# Shaping a minibinder against a bacterial sensor histidine kinase

Target sequence: MRSTLNLLTMLTLGILVLGGWRVYADARQEDRMISTARIAKERLHSEIRLRSALDGNDVTAQGWVRDVPIEWFNPVPMNPWFESTERRWLEIAAPEDGRRRDPREIAVSRPDQAAWWFNPGNGEVRARVPQLGTSAATQALYDLVNH

Starting binder sequence: HEREGEGGGEGERERERERLEAEVSALEARLAAEYLVLFFGILEILIELELSPLPGARRKAVERLLALAAEHFPVPGEIAAQIAAVEARIEALN

The predicted pose of the binder on its target:
């Protein structure tokens, strides 16, 4: 009986400590990813606002730059879920989407899809997010990052 | 007048030892049951987490694990202390 109790105690404490630590570490990583994305989005949006206000830049009737060259940034704004060099870094919304506040696709579903979205028609900047197991979960992550 | 036998003291000590040994066995069963409840409670939380797609599920799982641990933390220690106390009484009968 006593040896069985000792084994059960060790197994219970082991699963609590190791399982708990793993889950805690994963939770912290998720929080860091969201925070990193939000900070990068704000850097991107702030630079676009500044450049749109400077003389000599080509802007829309609404006052936003039409293009965002990557050379404006050091370091480049990083969407922490998507670090592929093959990927377009930023999608600029077409004029027919100029009134949209969000991209038609909020998640990256293809390897070549841009991780950032910018609309010169209204100045909105959004980060795309990874696809989660349901569209409700994907939308929830998108909202945490962008709103 | 009648007198009680000389063996009454020795038999009484032996019956007390048997009673205390039964108490230890019952406390050990309680302790095992408490650890089993805790173990499967932890396992259930970890399994539910593997099935959940929602952002923030991991933080909620940490909160549930801490709540489960806090609910059960003092009880195994209290039972273990009771076992030690009863075992000391058994030793004193020798």
């Amino acid at each position: 009986m006593r040896s069985t109790l000792n084994l059960l105690t060790m197994l219970t404490l082991g699963i609590l400590v190791l399982g708990g630590w793993r889950v805690y570490a994963d939770a912290r990583q998720e929080d860091r990813m969201i925070s990193t994305a939000r900070i990068a989005k704000e850097r991107l949006h702030s630079e676009i606002r500044l450049r749109s206000a400077l003389d000599g830049n080509d802007v829309t009737a609404q006052g936003w730059v039409r293009d965002v060259p990557i050379e404006w940034f050091n370091p480049v704004p990083m969407n922490p879920w998507f670090e592929s060099t093959e990927r377009r870094w930023l999608e600029i919304a077409a004029p027919e989407d100029g009134r949209r506040r969000d991209p038609r696709e909020i998640a990256v579903s293809r390897p070549d899809q841009a991780a950032w979205w910018f609309n010169p028609g209204n100045g909105e900047v959004r980060a795309r997010v990874p696809q989660l197991g349901t569209s409700a979960a994907t939308q929830a992550l998108y909202d945490l990052v962008n709103h | 007048h009648e007198r009680e036998g000389e063996g009454g003291g020795e038999g009484e000590r032996e019956r007390e030892r048997e009673r205390l040994e039964a108490e230890v066995s019952a406390l050990e069963a309680r302790l095992a049951a408490e650890y089993l409840v805790l173990f499967f409670g932890i396992l259930e939380i970890l399994i539910e987490l593997e099935l959940s797609p929602l952002p923030g599920a991991r933080r909620k799982a940490v909160e549930r694990l801490l709540a489960l641990a806090a609910e059960h933390f003092p009880v195994p220690g209290e039972i273990a202390a009771q076992i030690a106390a009863v075992e000391a009484r058994i030793e004193a009968l020798n």

The target comes from a bacterial two-component sensor histidine kinase, and the binder is a 94-residue miniprotein. The site runs along the target's N-terminal helix, from Arg2 through a hydrophobic stretch (Leu5 to Tyr24) to a polar end around Asp26 and Glu30. Beside it lies a patch formed by target residues 132 to 144. The binder covers this surface with two helices and the loop between them.

All structures and outcomes here are computed, and none has been checked by experiment. Each variant is made from the running best and compared with it, and mutations always refer to the binder.

## 1. Pro53Trp, Pro55Asn and Leu65His

In the binder's loop, Pro53 grazes target residues 132 to 134 and Ala137, while Pro55 rests on target Ala137, Ala140, Leu141 and Leu144. Leu65, in helix 2, brushes target Gly20. Together the mutations are predicted to destabilize the complex severely, and the starting design stays. The variant has no reliable binding position, so its contacts cannot be read. Losing both prolines may loosen the loop, but no single mutation can be blamed.

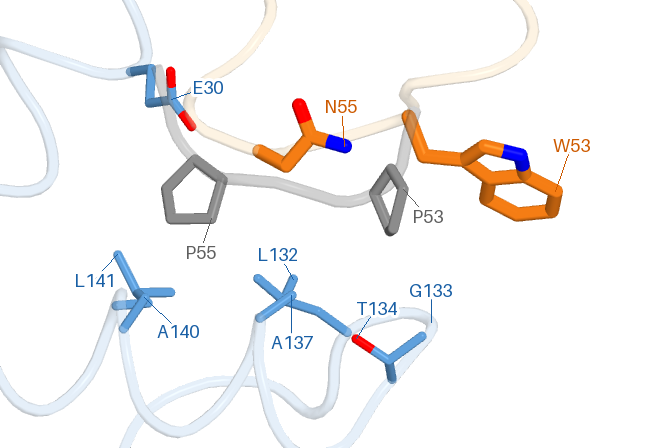
Pro53Trp and Pro55Asn, laid onto the earlier pose near target Leu132, Ala137 and Leu141, with old side chains gray, new ones orange and target residues blue. In every panel, a dashed line is a polar contact in that particular model; the text follows the consensus of the predictions, so the two can differ.

## 2. Glu87Asp

Glu87, in helix 2, forms a salt bridge with target Arg2. Shortening it leaves predicted stability about the same, and the mutation is not kept. Aspartate makes the same bridge, probably because the flexible arginine can adjust.

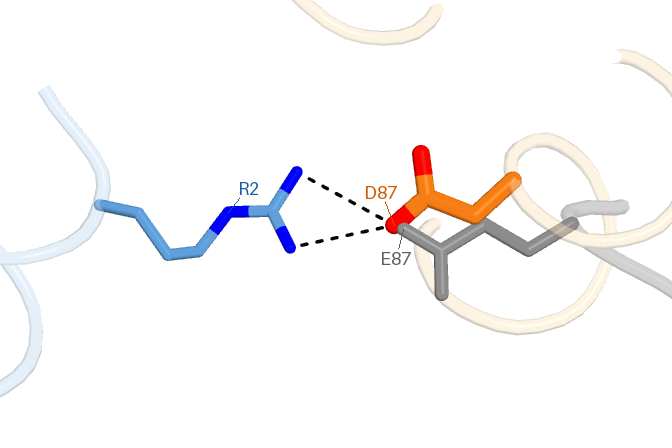
Glu87Asp with target Arg2.

## 3. Arg58Gly

Arg58, near the start of helix 2, lies against target Asp26 and Ala27. Its replacement is predicted to destabilize the complex and is discarded. Glycine only skims these residues and target Val23, and nearby contacts shift. The long side chain probably provides useful cover, and glycine may also weaken the helix.

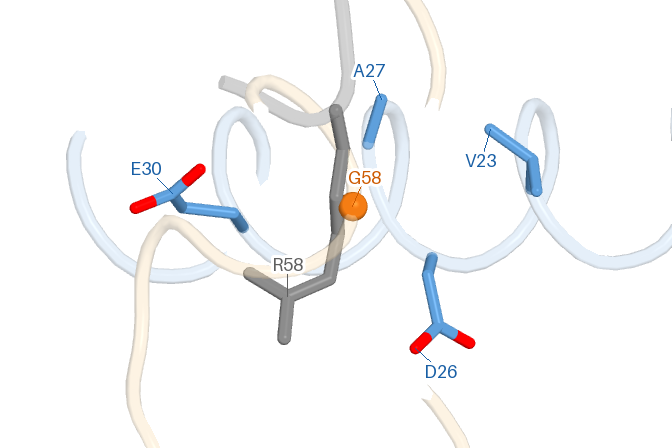
Arg58Gly beside target Val23, Asp26, Ala27 and Glu30.

## 4. Val62Phe

Val62, in helix 2, touches target Val23 and Tyr24. Phenylalanine is predicted to stabilize the complex, giving a new running best. The ring meets target Gly20 and Tyr24, and binder Ala69 now reaches target Leu16. A glycine leaves a hollow on a helix surface, which the ring plausibly fills better than valine can.

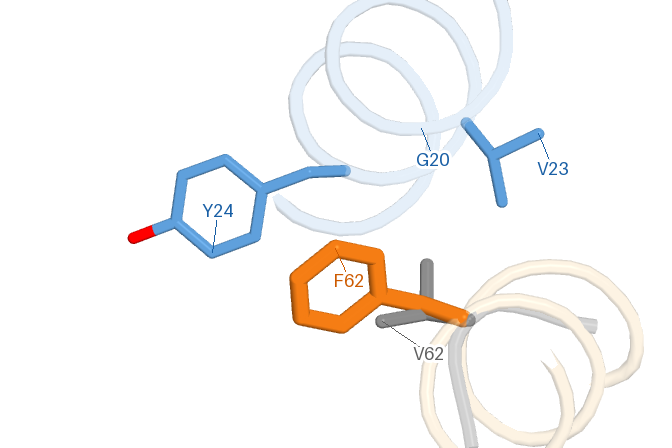
Val62Phe with target Gly20, Val23 and Tyr24.

## 5. Leu38Gln

Leu38, in helix 1, sits against target Thr12. A less stable complex is predicted with glutamine, so leucine stays. The new side chain hardly reaches Thr12, and binder Phe39 loses touch with it too. Despite gains elsewhere, a polar amide seems a poor substitute for a nonpolar group against this threonine.

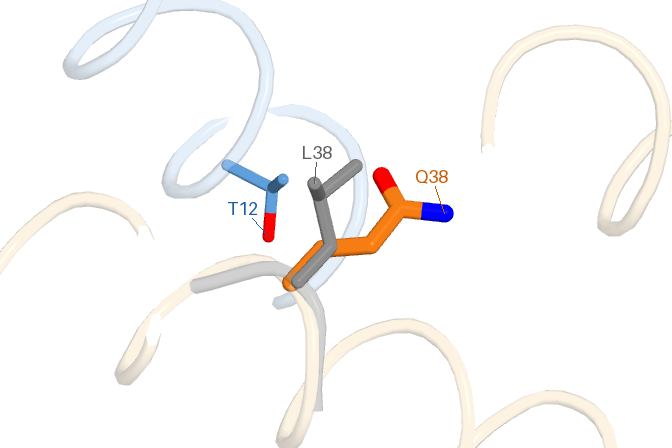
Leu38Gln beside target Thr12.

## 6. Leu54Met

Leu54, in the loop, contacts target Ala137. This swap is predicted to stabilize the complex and joins Phe62 in the running best. Methionine touches the same alanine, so the contacts do not explain the gain. Its unbranched chain may simply fit more comfortably.

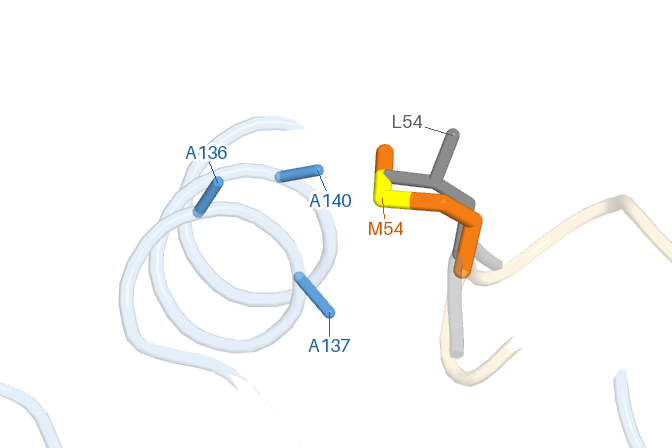
Leu54Met near target Ala136, Ala137 and Ala140.

## 7. Glu28Asp

Glu28, in helix 1, touches target Met1 and Leu5 and pairs with target Arg2. Predicted stability hardly moves, and glutamate is retained. Aspartate keeps the salt bridge and the Leu5 contact while letting go of Met1, which appears to contribute little.

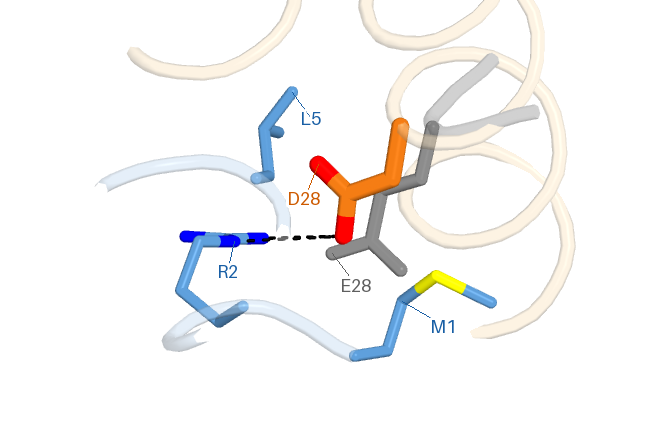
Glu28Asp with target Met1, Arg2 and Leu5.

## 8. Phe62Trp

Phe62 lies over target Gly20 and Tyr24. Enlarging the ring is predicted to destabilize the complex, so phenylalanine remains. Tryptophan touches the same residues, but binder Ala69 leaves target Leu16 and binder Arg59 loses its salt bridge to target Asp31. The bulkier ring may nudge helix 2 out of place.

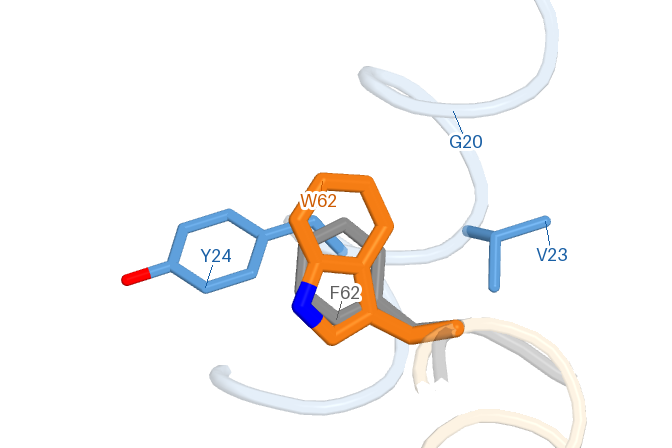
Phe62Trp with target Gly20, Val23 and Tyr24.

## 9. Arg59Ser

Arg59, in helix 2, forms a salt bridge with target Asp31. With serine the complex is predicted to be about as stable, and the running best stands. Serine only brushes target Ala27, and the contact between binder Ala69 and target Leu16 also lapses. The bridge seems dispensable, as is common for charge pairs exposed to water.

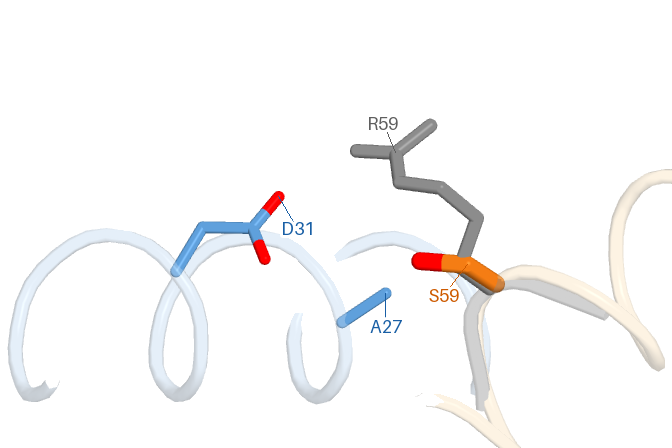
Arg59Ser near target Ala27 and Asp31.

## 10. Tyr35Val

Tyr35, in helix 1, spans target Leu8, Thr9 and Thr12. The mutation has no appreciable predicted effect and is not adopted. Valine still reaches Leu8 and Thr12, although binder Ile42 and Leu46 slip off target Ile15. The aromatic ring apparently adds little that a smaller group cannot supply.

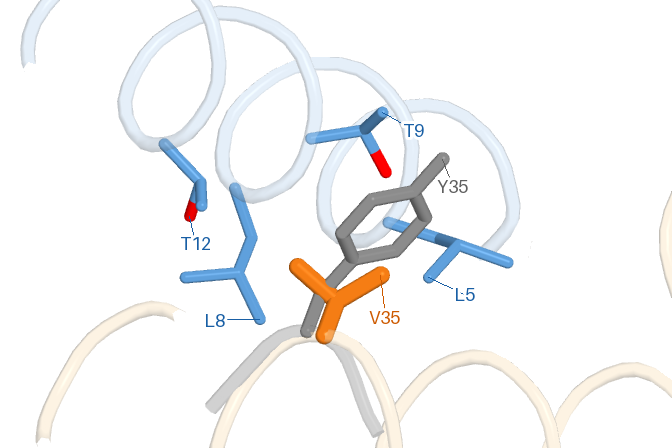
Tyr35Val beside target Leu5, Leu8, Thr9 and Thr12.

## 11. Ala32Leu, Leu49Ile and Leu65Phe

Ala32, in helix 1, lightly touches target Leu5 and Leu8, while Leu49 and Leu65 both lean on target Val23. The prediction is a large destabilization, and all three mutations are dropped. Leu32 and Ile49 keep their predecessors' partners, but Phe65 moves to target Leu16 and Gly20. Binder Leu36 loses target Leu8, and binder Phe39 loses target Leu11 and Thr12. Added bulk may lever helix 1 away, though the responsible mutation is not isolated.

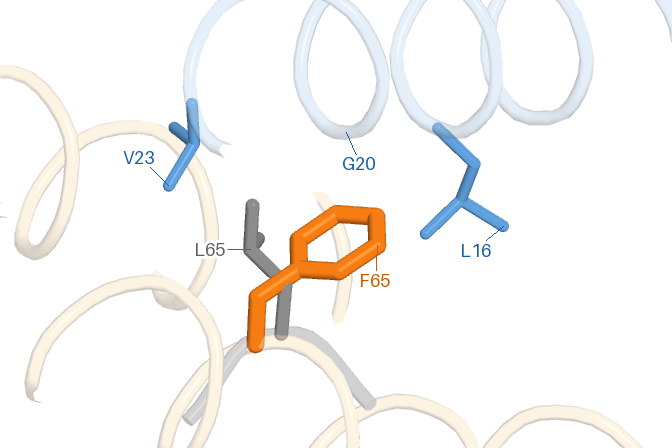
Leu65Phe with target Leu16, Gly20 and Val23.

## 12. Pro55Leu

Pro55 nestles among target Ala137, Ala140, Leu141 and Leu144. Leucine is predicted to destabilize the complex sharply, so proline stays. The new residue keeps these contacts except Ala137, which binder Pro53 and Met54 also lose. The backbone hydrogen bond from binder Gly56 to target Glu30 disappears as well. Proline's ring probably sets the shape of the whole loop, which could also help explain variant 1.

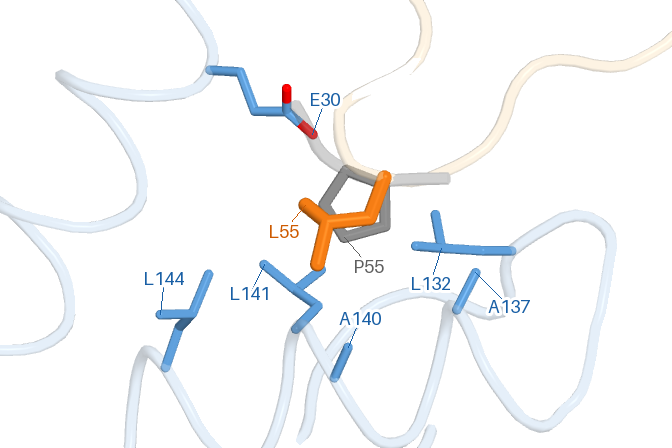
Pro55Leu among target Glu30, Ala137, Ala140, Leu141 and Leu144.

## 13. Arg58Met and Glu87Asp

Arg58 covers target Asp26 and Ala27 and, in the current model, forms a salt bridge with target Glu30. Glu87 pairs with target Arg2. The two mutations are predicted to destabilize the complex and are set aside. Met58 touches the same residues but cannot pair with Glu30, while Asp87 keeps its bridge. Since Glu87Asp alone was neutral, the likely cost is losing a positive charge beside two acidic residues.

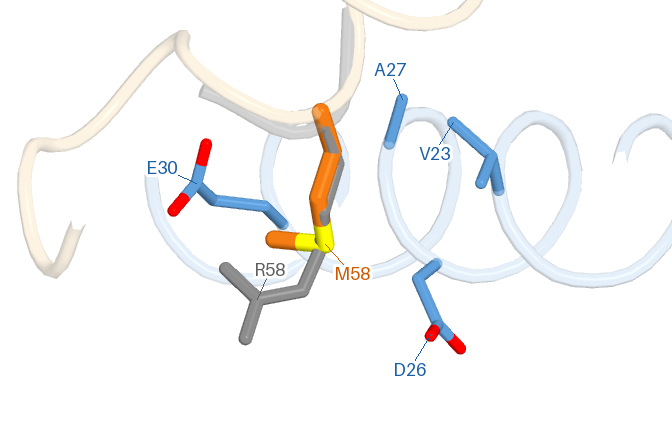
Arg58Met beside target Val23, Asp26, Ala27 and Glu30.

## 14. Val37Ser and His72Tyr

Neither Val37 in helix 1 nor His72 in helix 2 has a lasting contact with the target. Predicted stability is essentially unchanged, and neither mutation is kept. The new side chains also stay clear of the target, which fits the lack of effect.

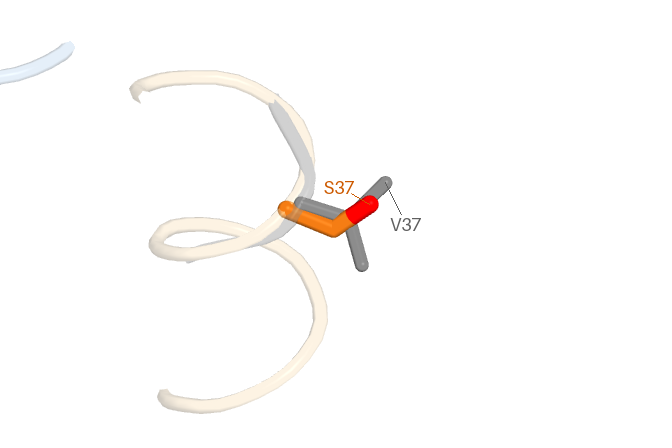
Val37Ser, with no target residue close enough to be drawn.

## 15. Val37Ser, Ile42Thr and Arg59Gln

Val37 is off the interface, Ile42 in helix 1 meets target Ile15 and Leu16, and Arg59 pairs with target Asp31. This combination is predicted to stabilize the complex, and all three mutations enter the running best. Ser37 makes no steady contact, Thr42 keeps isoleucine's partners, and Gln59 forms a hydrogen bond with target Arg28. Binder Leu38 gains target Leu16 as binder Ala69 loses it. Glutamine may suit a neighboring arginine better than another positive charge does, or threonine may fit more snugly; the credit cannot be divided.

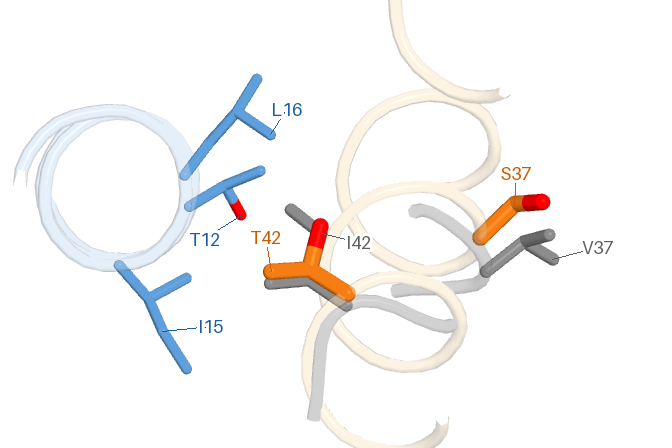
Ile42Thr and Val37Ser, with target Thr12, Ile15 and Leu16.

## 16. Leu31Tyr, Tyr35Ala and Phe62Tyr

Leu31, in helix 1, touches target Leu5, and Phe62 touches target Tyr24. Tyr35 lies along target Leu8, Thr9 and Thr12, with a backbone hydrogen bond to Thr12. The set is predicted neither to stabilize nor to destabilize the complex noticeably, and it is not retained. Tyr31 forms a hydrogen bond with Thr9, Ala35 keeps Leu8 and the backbone bond, and Tyr62 stays on Tyr24. These positions look tolerant, although gains and losses could be cancelling.

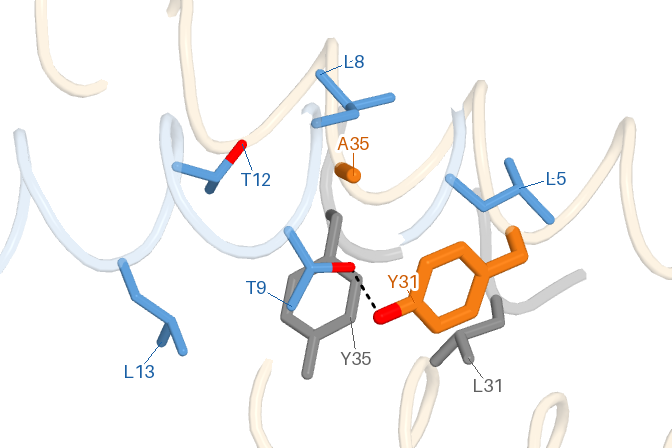
Leu31Tyr and Tyr35Ala along target Leu5, Leu8, Thr9, Thr12 and Leu13.

## 17. Pro76Leu and Glu87Asp

Pro76, in helix 2, has no persistent target contact, while Glu87 pairs with target Arg2. A more stable complex is predicted, and both mutations are carried forward. Neither new residue steadily touches the target, so the salt bridge is gone, but binder Phe73 now settles on target Leu13 and Leu16. Removing a proline may let the helix bring Phe73 into place. Glu87Asp was neutral earlier, which points toward Pro76Leu, although that mutation is not tested alone.

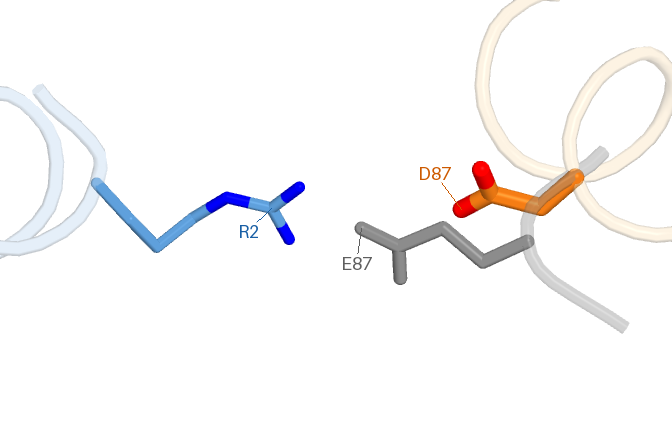
Glu87Asp with target Arg2.

## 18. Glu28Gln and Phe62Tyr

Glu28 touches target Arg2 and Leu5 and forms a salt bridge with the arginine, while Phe62 covers target Gly20 and Tyr24. The predicted stability stays about level, leaving the running best in place. Gln28 retains only Leu5, and Tyr62 only Tyr24. The charge pair again appears to matter little, and an added hydroxyl at position 62 seems tolerated.

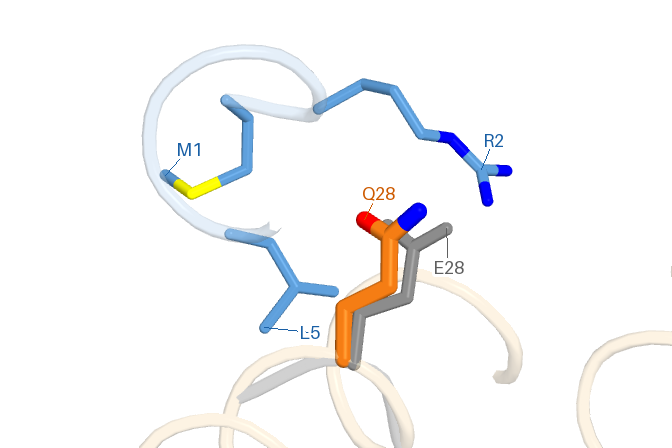
Glu28Gln near target Met1, Arg2 and Leu5.

## The overall best design

Variant 17 is the overall best, carrying Val37Ser, Ile42Thr, Leu54Met, Arg59Gln, Val62Phe, Pro76Leu and Glu87Asp. It is predicted to form a far more stable complex than the starting design, and its interface is modelled with confidence.

Final binder sequence: HEREGEGGGEGERERERERLEAEVSALEARLAAEYLSLFFGTLEILIELELSPMPGARQKAFERLLALAAEHFPVLGEIAAQIAAVDARIEALN

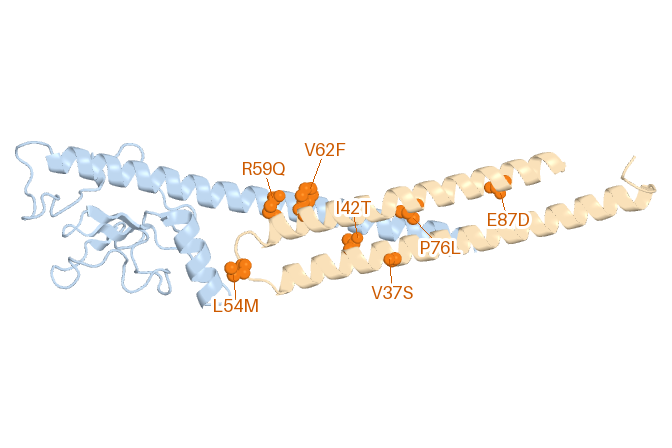
The whole final complex, with the target pale blue, the binder pale orange and side chains that differ from the start as orange spheres.

## What this target wants from a binder

The predictions favor close, mostly nonpolar cover along the target's N-terminal helix. Binder Leu38 suits target Thr12, and phenylalanine at 62 suits target Gly20 and Tyr24, where valine seems too small and tryptophan too large. Binder Phe39, Leu43, Leu46 and Phe73 complete this surface, though none is itself mutated.

In the loop, the predictions favor Pro55 against target Ala137 to Leu144, with methionine at 54. Binder Arg58 appears to need both its reach and its charge beside target Asp26 and Glu30. Threonine at 42, glutamine at 59 and leucine at 76 belong to favorable combinations, without individual proof. The salt bridges to target Arg2 and Asp31 look optional, and binder position 35 accepts smaller side chains.

The changes to avoid, on these predictions, are replacing Pro55 or Arg58, putting polar glutamine at 38, enlarging position 62 to tryptophan, and combining bulkier residues at 32 and 65 with isoleucine at 49.